Designing a minibinder for a heme NO-binding domain

The target is a heme NO-binding domain-containing protein from Cellvibrionales.

Target sequence: MYGVINKSLRDMVVEQFGESKWQEVLLRSGVPDDSFLAMQSYDDDITYSLAQACADEMAIDLSDALRAFGVHWVENTVARQYESLLRAAGADMLGFLSNLNNLHDRISSTFLNYRPPNFKVEERNENNVDIFYVSERVGLTPFVEGLLHGLAQRFNQSMEILEIEPQAVDAGERTLFKVRMG

Starting minibinder: QDPFDKFLEKLKDILEKMENSEDDFEDFQDAAEDAYDDFIDEGYEEYAEEAKLVIVYMPLFHFI

In silico complex, binder last:
Amino acid sequence: MYGVINKSLRDMVVEQFGESKWQEVLLRSGVPDDSFLAMQSYDDDITYSLAQACADEMAIDLSDALRAFGVHWVENTVARQYESLLRAAGADMLGFLSNLNNLHDRISSTFLNYRPPNFKVEERNENNVDIFYVSERVGLTPFVEGLLHGLAQRFNQSMEILEIEPQAVDAGERTLFKVRMG
Amino acid sequence: QDPFDKFLEKLKDILEKMENSEDDFEDFQDAAEDAYDDFIDEGYEEYAEEAKLVIVYMPLFHFI
């Protein structure tokens, strides 16, 4: 993952618990150095080790830590600089995700070093929606759950995740989010 | 060359120039917005919706 992800995780811990707690997290993680360059790609295991150490230091499940981080990521990425662009890119959250899905392959072919996650939206009825999350990475479903909640907040939409179902895939991760809007 | 593909290549060039630099995430966001403004000023308004989508997409999903 890019170093900006690791830096954002550090910033979340420092903001809530202070620098001393972050140093404890870093030591527990076995990651030798936190001098991340924001725009540099790093081994995914660095991010996973940091997240697991955060969960352990706070005596919570990894899924709870990742979910909180997903919300934090949207709040720090969108809240102050991209809100008007986010609303212009889609009329609502589901429209936004559908628009991204339509561009996914074209964006992915330009950035050949990795594939970003994909979201497929299937409306079941007026308020019930299935969101299919697909990624080459494994273990980020709780983080994506936090992302979806953060996005709903930014679009001023009420969303409830009713079920989270893992699905069969040859490689990576596929997850069905059963969602009620409104 | 498709104008939207040209825009994507510009964003890729920005990322490559920032690799191994002290540039932060906000520096990337600013450069991407400048590239968007230049793209619109070049007369590619018909791609504005798609270009905006990519600028928002990259911060949320591309880096994970």

Every structure and every effect on binding described here is a computational prediction, not a measurement.

Does changing the binder's Glu19 to Ile and Glu49 to Ser leave the target bound more firmly than it is by the starting design, our first baseline? No, the predicted hold is about as firm. Ile19 only grazes the target, as the glutamate did, and Ser49 just brushes the target's Ala88 and Ala89. Neither adds a substantial contact, and the baseline stays.

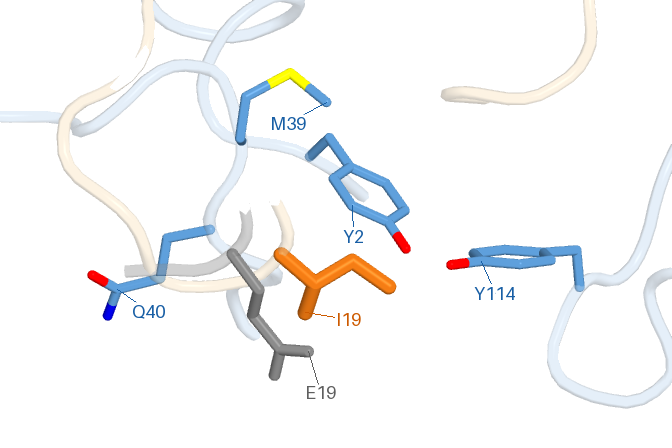
Glu19 to Ile, with the old side chain in gray, the new one in orange, and target residues Tyr2, Met39, Gln40 and Tyr114 in blue. The close-ups each come from a single predicted structure, whose polar contacts are dashed; some don't hold up in repeat predictions, and the text doesn't count them.

Is binding stronger or weaker with Glu19 to Met and Gln29 to Arg? Neither; it is predicted to be about equal. Met19 remains at the fringe, while Arg29, in the second helix, keeps the contact with the target's Tyr82 and adds its Gln81. The binder's Leu60 loses a backbone hydrogen bond to target Trp73, so gains and losses may cancel. Neither substitution is kept.

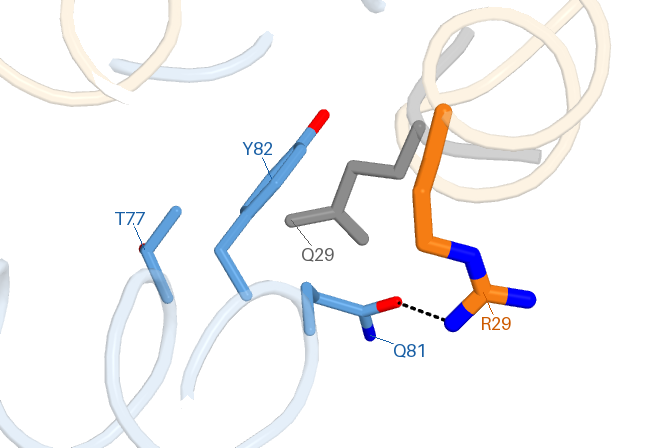
Gln29 to Arg, with target residues Thr77, Gln81 and Tyr82.

Do Lys12 to Leu, Phe28 to Trp, Leu53 to Phe and Val56 to Trp make the binder less effective? Yes, it is predicted to bind less well. Leu12 loses the lysine's hydrogen bond to the backbone of target Thr110. Trp56 trades the target's Leu86 and Phe96 for Tyr82, perhaps being too bulky to sit where valine did. Trp28 and Phe53 keep their predecessors' partners, but no single substitution can be blamed.

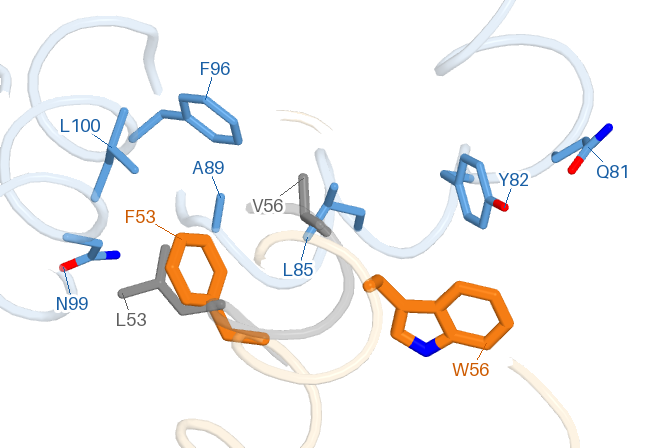
Leu53 to Phe and Val56 to Trp, with target residues including Tyr82, Leu85, Phe96 and Leu100.

Would Leu60 to Gly with Phe61 to Tyr hold the target more firmly than the baseline does? No, the modelled grip is less firm. At the end of the third helix, glycine gives up leucine's packing against the target's Val74, Val78 and Phe96. Tyr61 no longer reaches target Pro117, Phe119 and Leu147, possibly because its hydroxyl is a poor match for that nonpolar pocket.

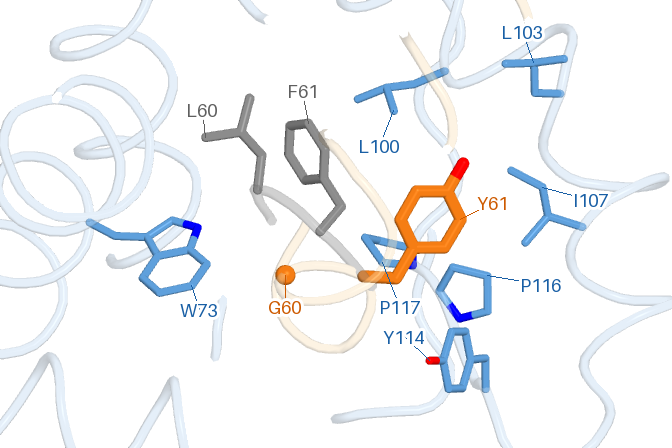
Phe61 to Tyr and Leu60 to Gly, with target residues including Trp73, Leu100, Ile107 and Pro116.

Which word fits binding after Leu15 to Val and Glu50 to Met, stronger or weaker? Weaker, in the prediction. The local contacts do not explain it: Val15 still meets the target's Phe111, and Met50 keeps target Leu103 while adding Arg106. Farther away, the binder's Phe63 loses its backbone hydrogen bond with target Tyr2, which may contribute.

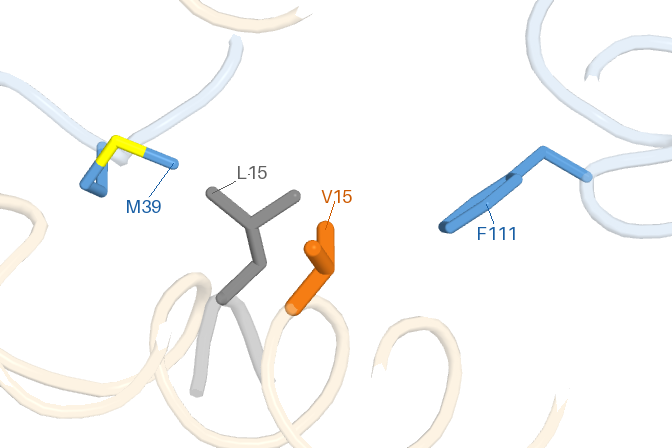
Leu15 to Val, with target residues Met39 and Phe111.

Is the binder less effective with Val56 to Tyr and His62 to Met? No, it is expected to bind about equally well. Tyr56 exchanges the target's Leu86 and Phe96 for Tyr82, and Met62 retains only packing against target Tyr114. New contacts from the first helix to the target's Phe111 and Tyr114 may compensate. The baseline is unchanged.

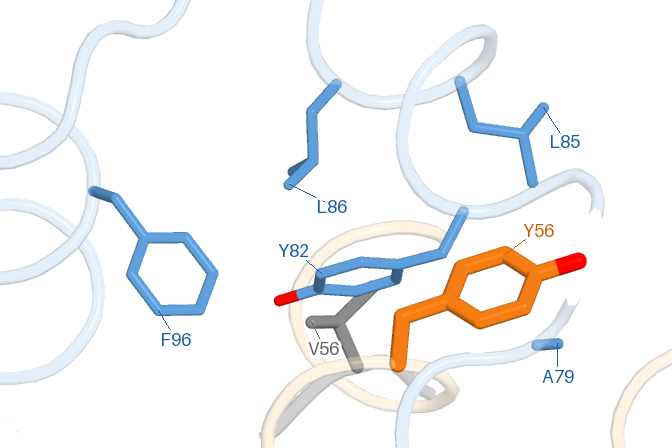
Val56 to Tyr, with target residues including Tyr82, Leu85, Leu86 and Phe96.

Do Val56 to Lys, Tyr57 to Phe, His62 to Leu and Ile64 to Val tighten the hold on the target? No, they are predicted to loosen it, and the binder shifts position. Lys56 brings a charge to a nonpolar patch and makes little contact there. Phe57, lacking the hydroxyl, loses the hydrogen bond to the backbone of target Pro117 and moves toward the target's Ala89 and Phe96. Either loss could matter.

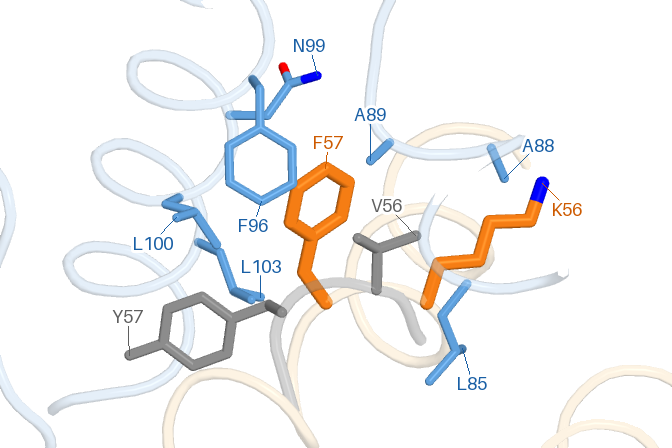
Tyr57 to Phe and Val56 to Lys, with target residues including Leu85, Ala89, Phe96 and Leu100.

Does a mutant carrying Glu19 to Phe, Glu22 to Lys, Phe61 to Ile and His62 to Asn bind more strongly or more weakly? Far more weakly, by prediction. It cannot be placed reliably on the target, so its contacts are unknown. In the baseline, Glu19 and Glu22 are peripheral while Phe61 and His62 are well engaged, which makes the latter pair the likelier source of the loss.

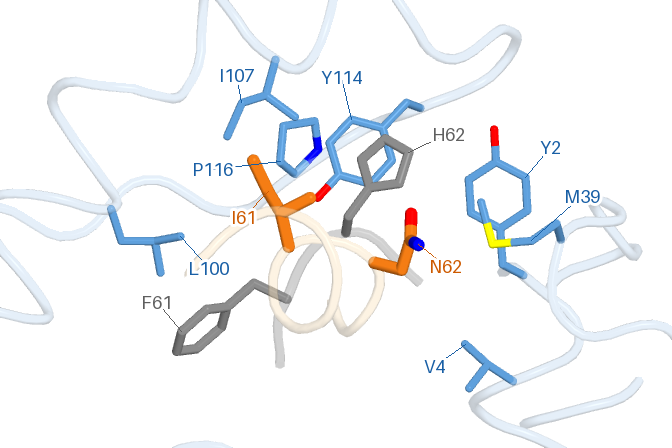
Phe61 to Ile and His62 to Asn, with target residues including Leu100, Ile107, Tyr114 and Pro116.

Do Glu33 to Lys and Phe63 to Leu impair binding? No, computed binding is about the same. Position 33 moves from the target's Tyr82 to its Leu85. Leu63 gives up target Val4, Ile5 and Met39 but keeps both packing and a backbone hydrogen bond with target Tyr2, which may matter more than the ring. The starting design remains the baseline.

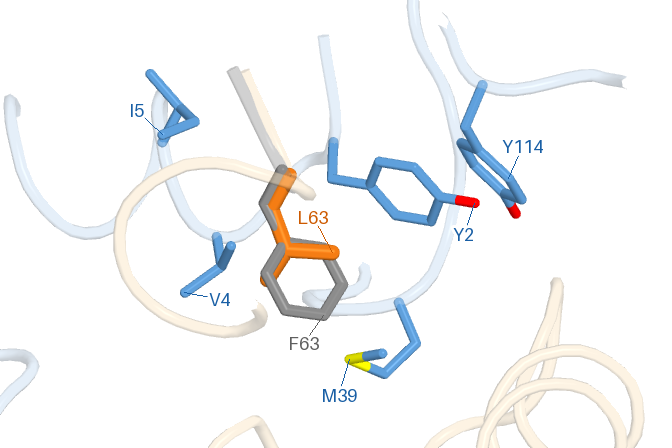
Phe63 to Leu, with target residues including Tyr2, Val4, Ile5 and Met39.

Is the target bound more firmly after Gln29 to Glu and Phe61 to Gln? No, less firmly in the model. Glu29 leaves the target's Tyr82 for Leu85, and Gln61 loses target Pro117, Phe119 and Leu147. A polar amide is probably a poor replacement for a phenyl ring among those hydrophobic side chains, though its effect is not isolated here.

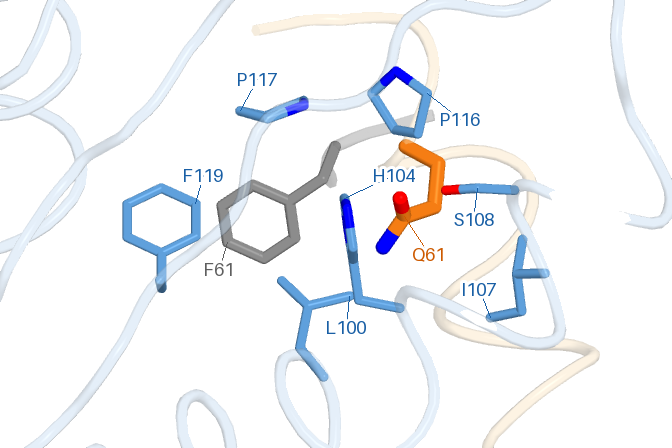
Phe61 to Gln, with target residues including Leu100, Pro116, Pro117 and Phe119.

Would you call binding stronger or weaker with Leu53 to Ala and His62 to Phe? It is predicted to be stronger. Ala53 surrenders most of leucine's packing, but Phe62, in the binder's tail, adds the target's Ile107 and Pro116 to the Phe111 and Tyr114 that histidine touched. A fully nonpolar ring plausibly suits this cluster, although the two substitutions are only tested together. Both enter the new baseline.

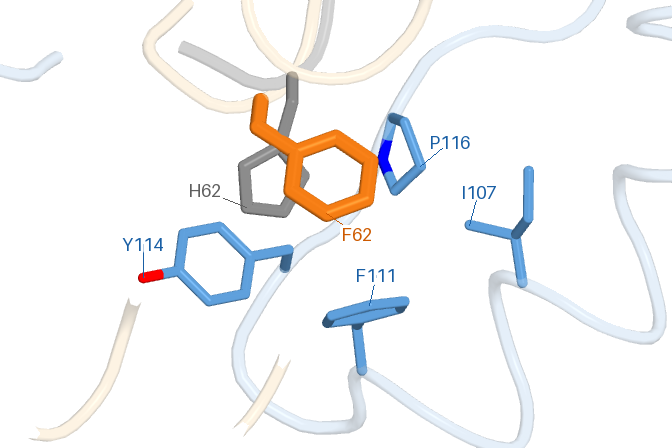
His62 to Phe, with target residues Ile107, Phe111, Tyr114 and Pro116.

Do Met18 to Phe and Pro59 to Phe make this baseline less effective at binding? No, the prediction is that it becomes more effective. Phe18 still rests on the target's Met39, and Phe59 on its Tyr82. The rings may cover those partners better, and replacing proline restores a backbone NH that could steady the third helix. The binder's Asp30 also gains a hydrogen bond to target Tyr82. Both substitutions are carried forward.

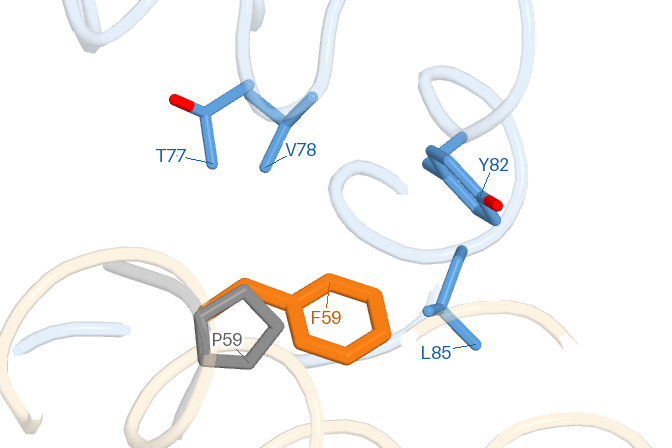
Pro59 to Phe, with target residues Thr77, Val78, Tyr82 and Leu85.

Will Glu33 to Lys and Glu49 to Gln give a firmer grip? No, the modelled grip is much the same. Lys33 again swaps the target's Tyr82 for Leu85. Gln49 reproduces glutamate's packing against target Ala89 and Gly90 and its hydrogen bond to Asn99, suggesting that the charge is dispensable there. This mutant is set aside.

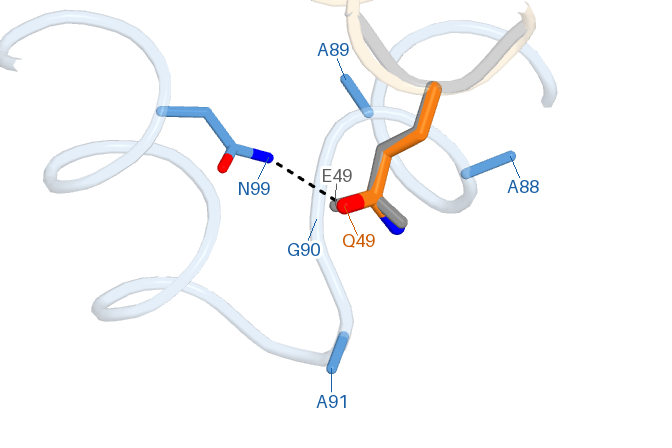
Glu49 to Gln, with target residues including Ala89, Gly90 and Asn99.

Is binding stronger or weaker with Gln29 to Lys, Glu49 to Gln, Lys52 to Ala and Ile64 to Thr? Stronger, as computed. Lys29 and Ala52 keep their predecessors' partners, and Gln49 still bonds to target Asn99. Thr64 retains the target's Phe143 and Arg137 and picks up its Ile5, while the binder's Asp30 gains hydrogen bonds to target Gln81 and Tyr82. The contacts point to no single cause, and all four substitutions join the baseline.

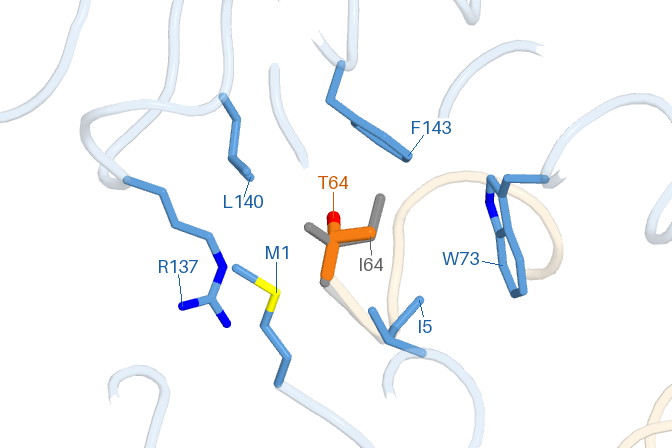
Ile64 to Thr, with target residues including Ile5, Arg137 and Phe143.

Do Leu8 to Glu and Glu19 to Trp render the binder less effective? No, its predicted binding is about equal. Glu8 forms a salt bridge with the target's Arg106, but the binder's Asp2 loses its own, so one pairing seems to replace another. Trp19 stays against target Tyr2 while giving up hydrogen bonds to that residue and Tyr114. Neither is adopted.

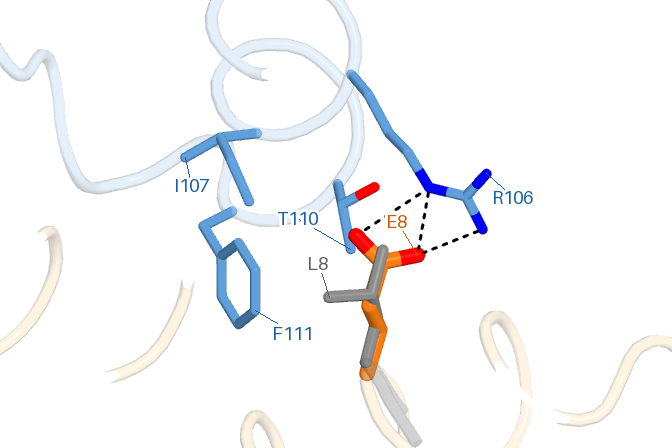
Leu8 to Glu, with target residues Arg106, Ile107, Thr110 and Phe111.

Does the mutant with Asp24 to Tyr and Phe62 to Ala hold the target more firmly? No, far less firmly by prediction. Tyr24 gains the target's Val4, Ala38 and Met39, but Ala62 loses its Ile107, Phe111 and Pro116. Removing that ring is a likely cause, though the binder's Phe18 and Glu19 also lose contacts, and Tyr24 could have a part in that.

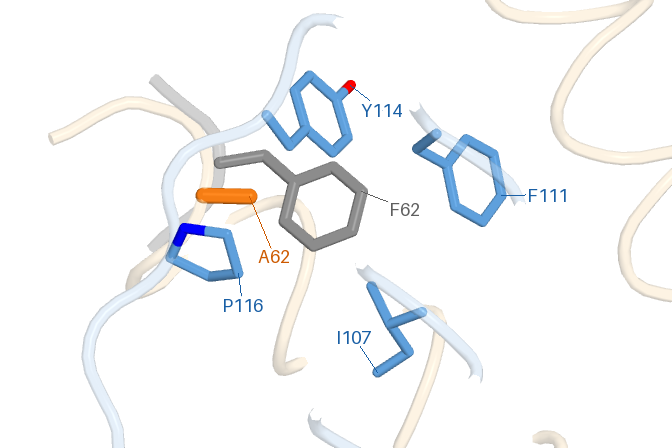
Phe62 to Ala, with target residues Ile107, Phe111, Tyr114 and Pro116.

Do Glu19 to Leu, Lys29 to Val, Val54 to Met and Phe61 to Asn strengthen or weaken binding? They are predicted to weaken it greatly. Small, polar Asn61 abandons the target's Leu100, Pro117, Phe119 and Leu147 and meets only Tyr114. Leu19 and Val29 also cannot make the side-chain hydrogen bonds of the residues they replace. The added contact between Met54 and target Phe111 apparently cannot offset these losses.

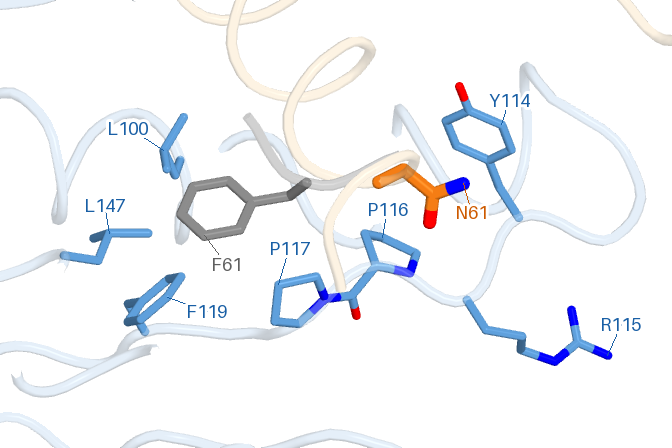
Phe61 to Asn, with target residues including Leu100, Tyr114, Phe119 and Leu147.

Is the binder less effective after Leu8 to Tyr and Phe28 to Met? Yes, it is expected to bind less well. Tyr8 keeps the target's Arg106 and adds Thr110, and Met28 still meets target Met39, so these contacts offer no clear reason. The loss of the ring at 28, or of the contact between binder Phe4 and target Leu103, may play a part.

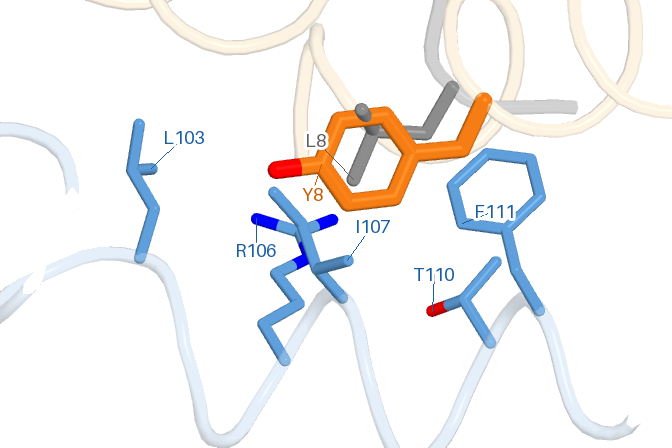
Leu8 to Tyr, with target residues including Leu103, Arg106 and Thr110.

The best design overall carries Met18 to Phe, Gln29 to Lys, Glu49 to Gln, Lys52 to Ala, Leu53 to Ala, Pro59 to Phe, His62 to Phe and Ile64 to Thr. It is predicted to bind far better than the start, with a confidently modelled interface.

Final minibinder: QDPFDKFLEKLKDILEKFENSEDDFEDFKDAAEDAYDDFIDEGYEEYAQEAAAVIVYMFLFFFT

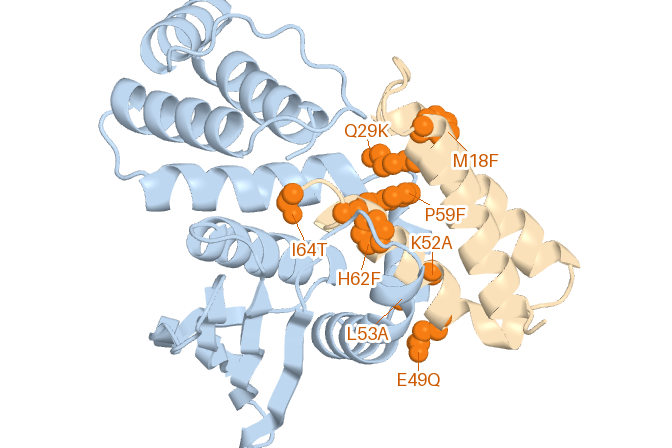
The whole final complex, with the target in pale blue, the binder in pale orange and the side chains that differ from the start as orange spheres.

The predictions favor a binder whose third helix and tail present a broad hydrophobic surface. They favor phenylalanine at 61, against the target's Leu100, Pro117, Phe119 and Leu147, and at 62, against its Ile107, Phe111, Tyr114 and Pro116. Every mutant that replaces Phe61 fares worse, although each carries other substitutions too. Nearby, the binder's Val56 and Leu60 supply nonpolar packing, Tyr57 combines packing with hydrogen bonds, and the backbone at 63 and 64 bonds to target Tyr2 and Arg137.

Around this core, the predictions favor phenylalanines at binder positions 18 and 59, introduced as a pair, and the best design keeps acidic residues in its first helix facing target Arg106. Binder positions 19, 33 and 49 accept varied side chains, and alanine suffices at 52 and 53. The changes to avoid, all judged from combined substitutions, are polar or smaller residues at 61, stripping the side chain at 60 or 62, and placing a charge at 56 while removing the hydroxyl at 57.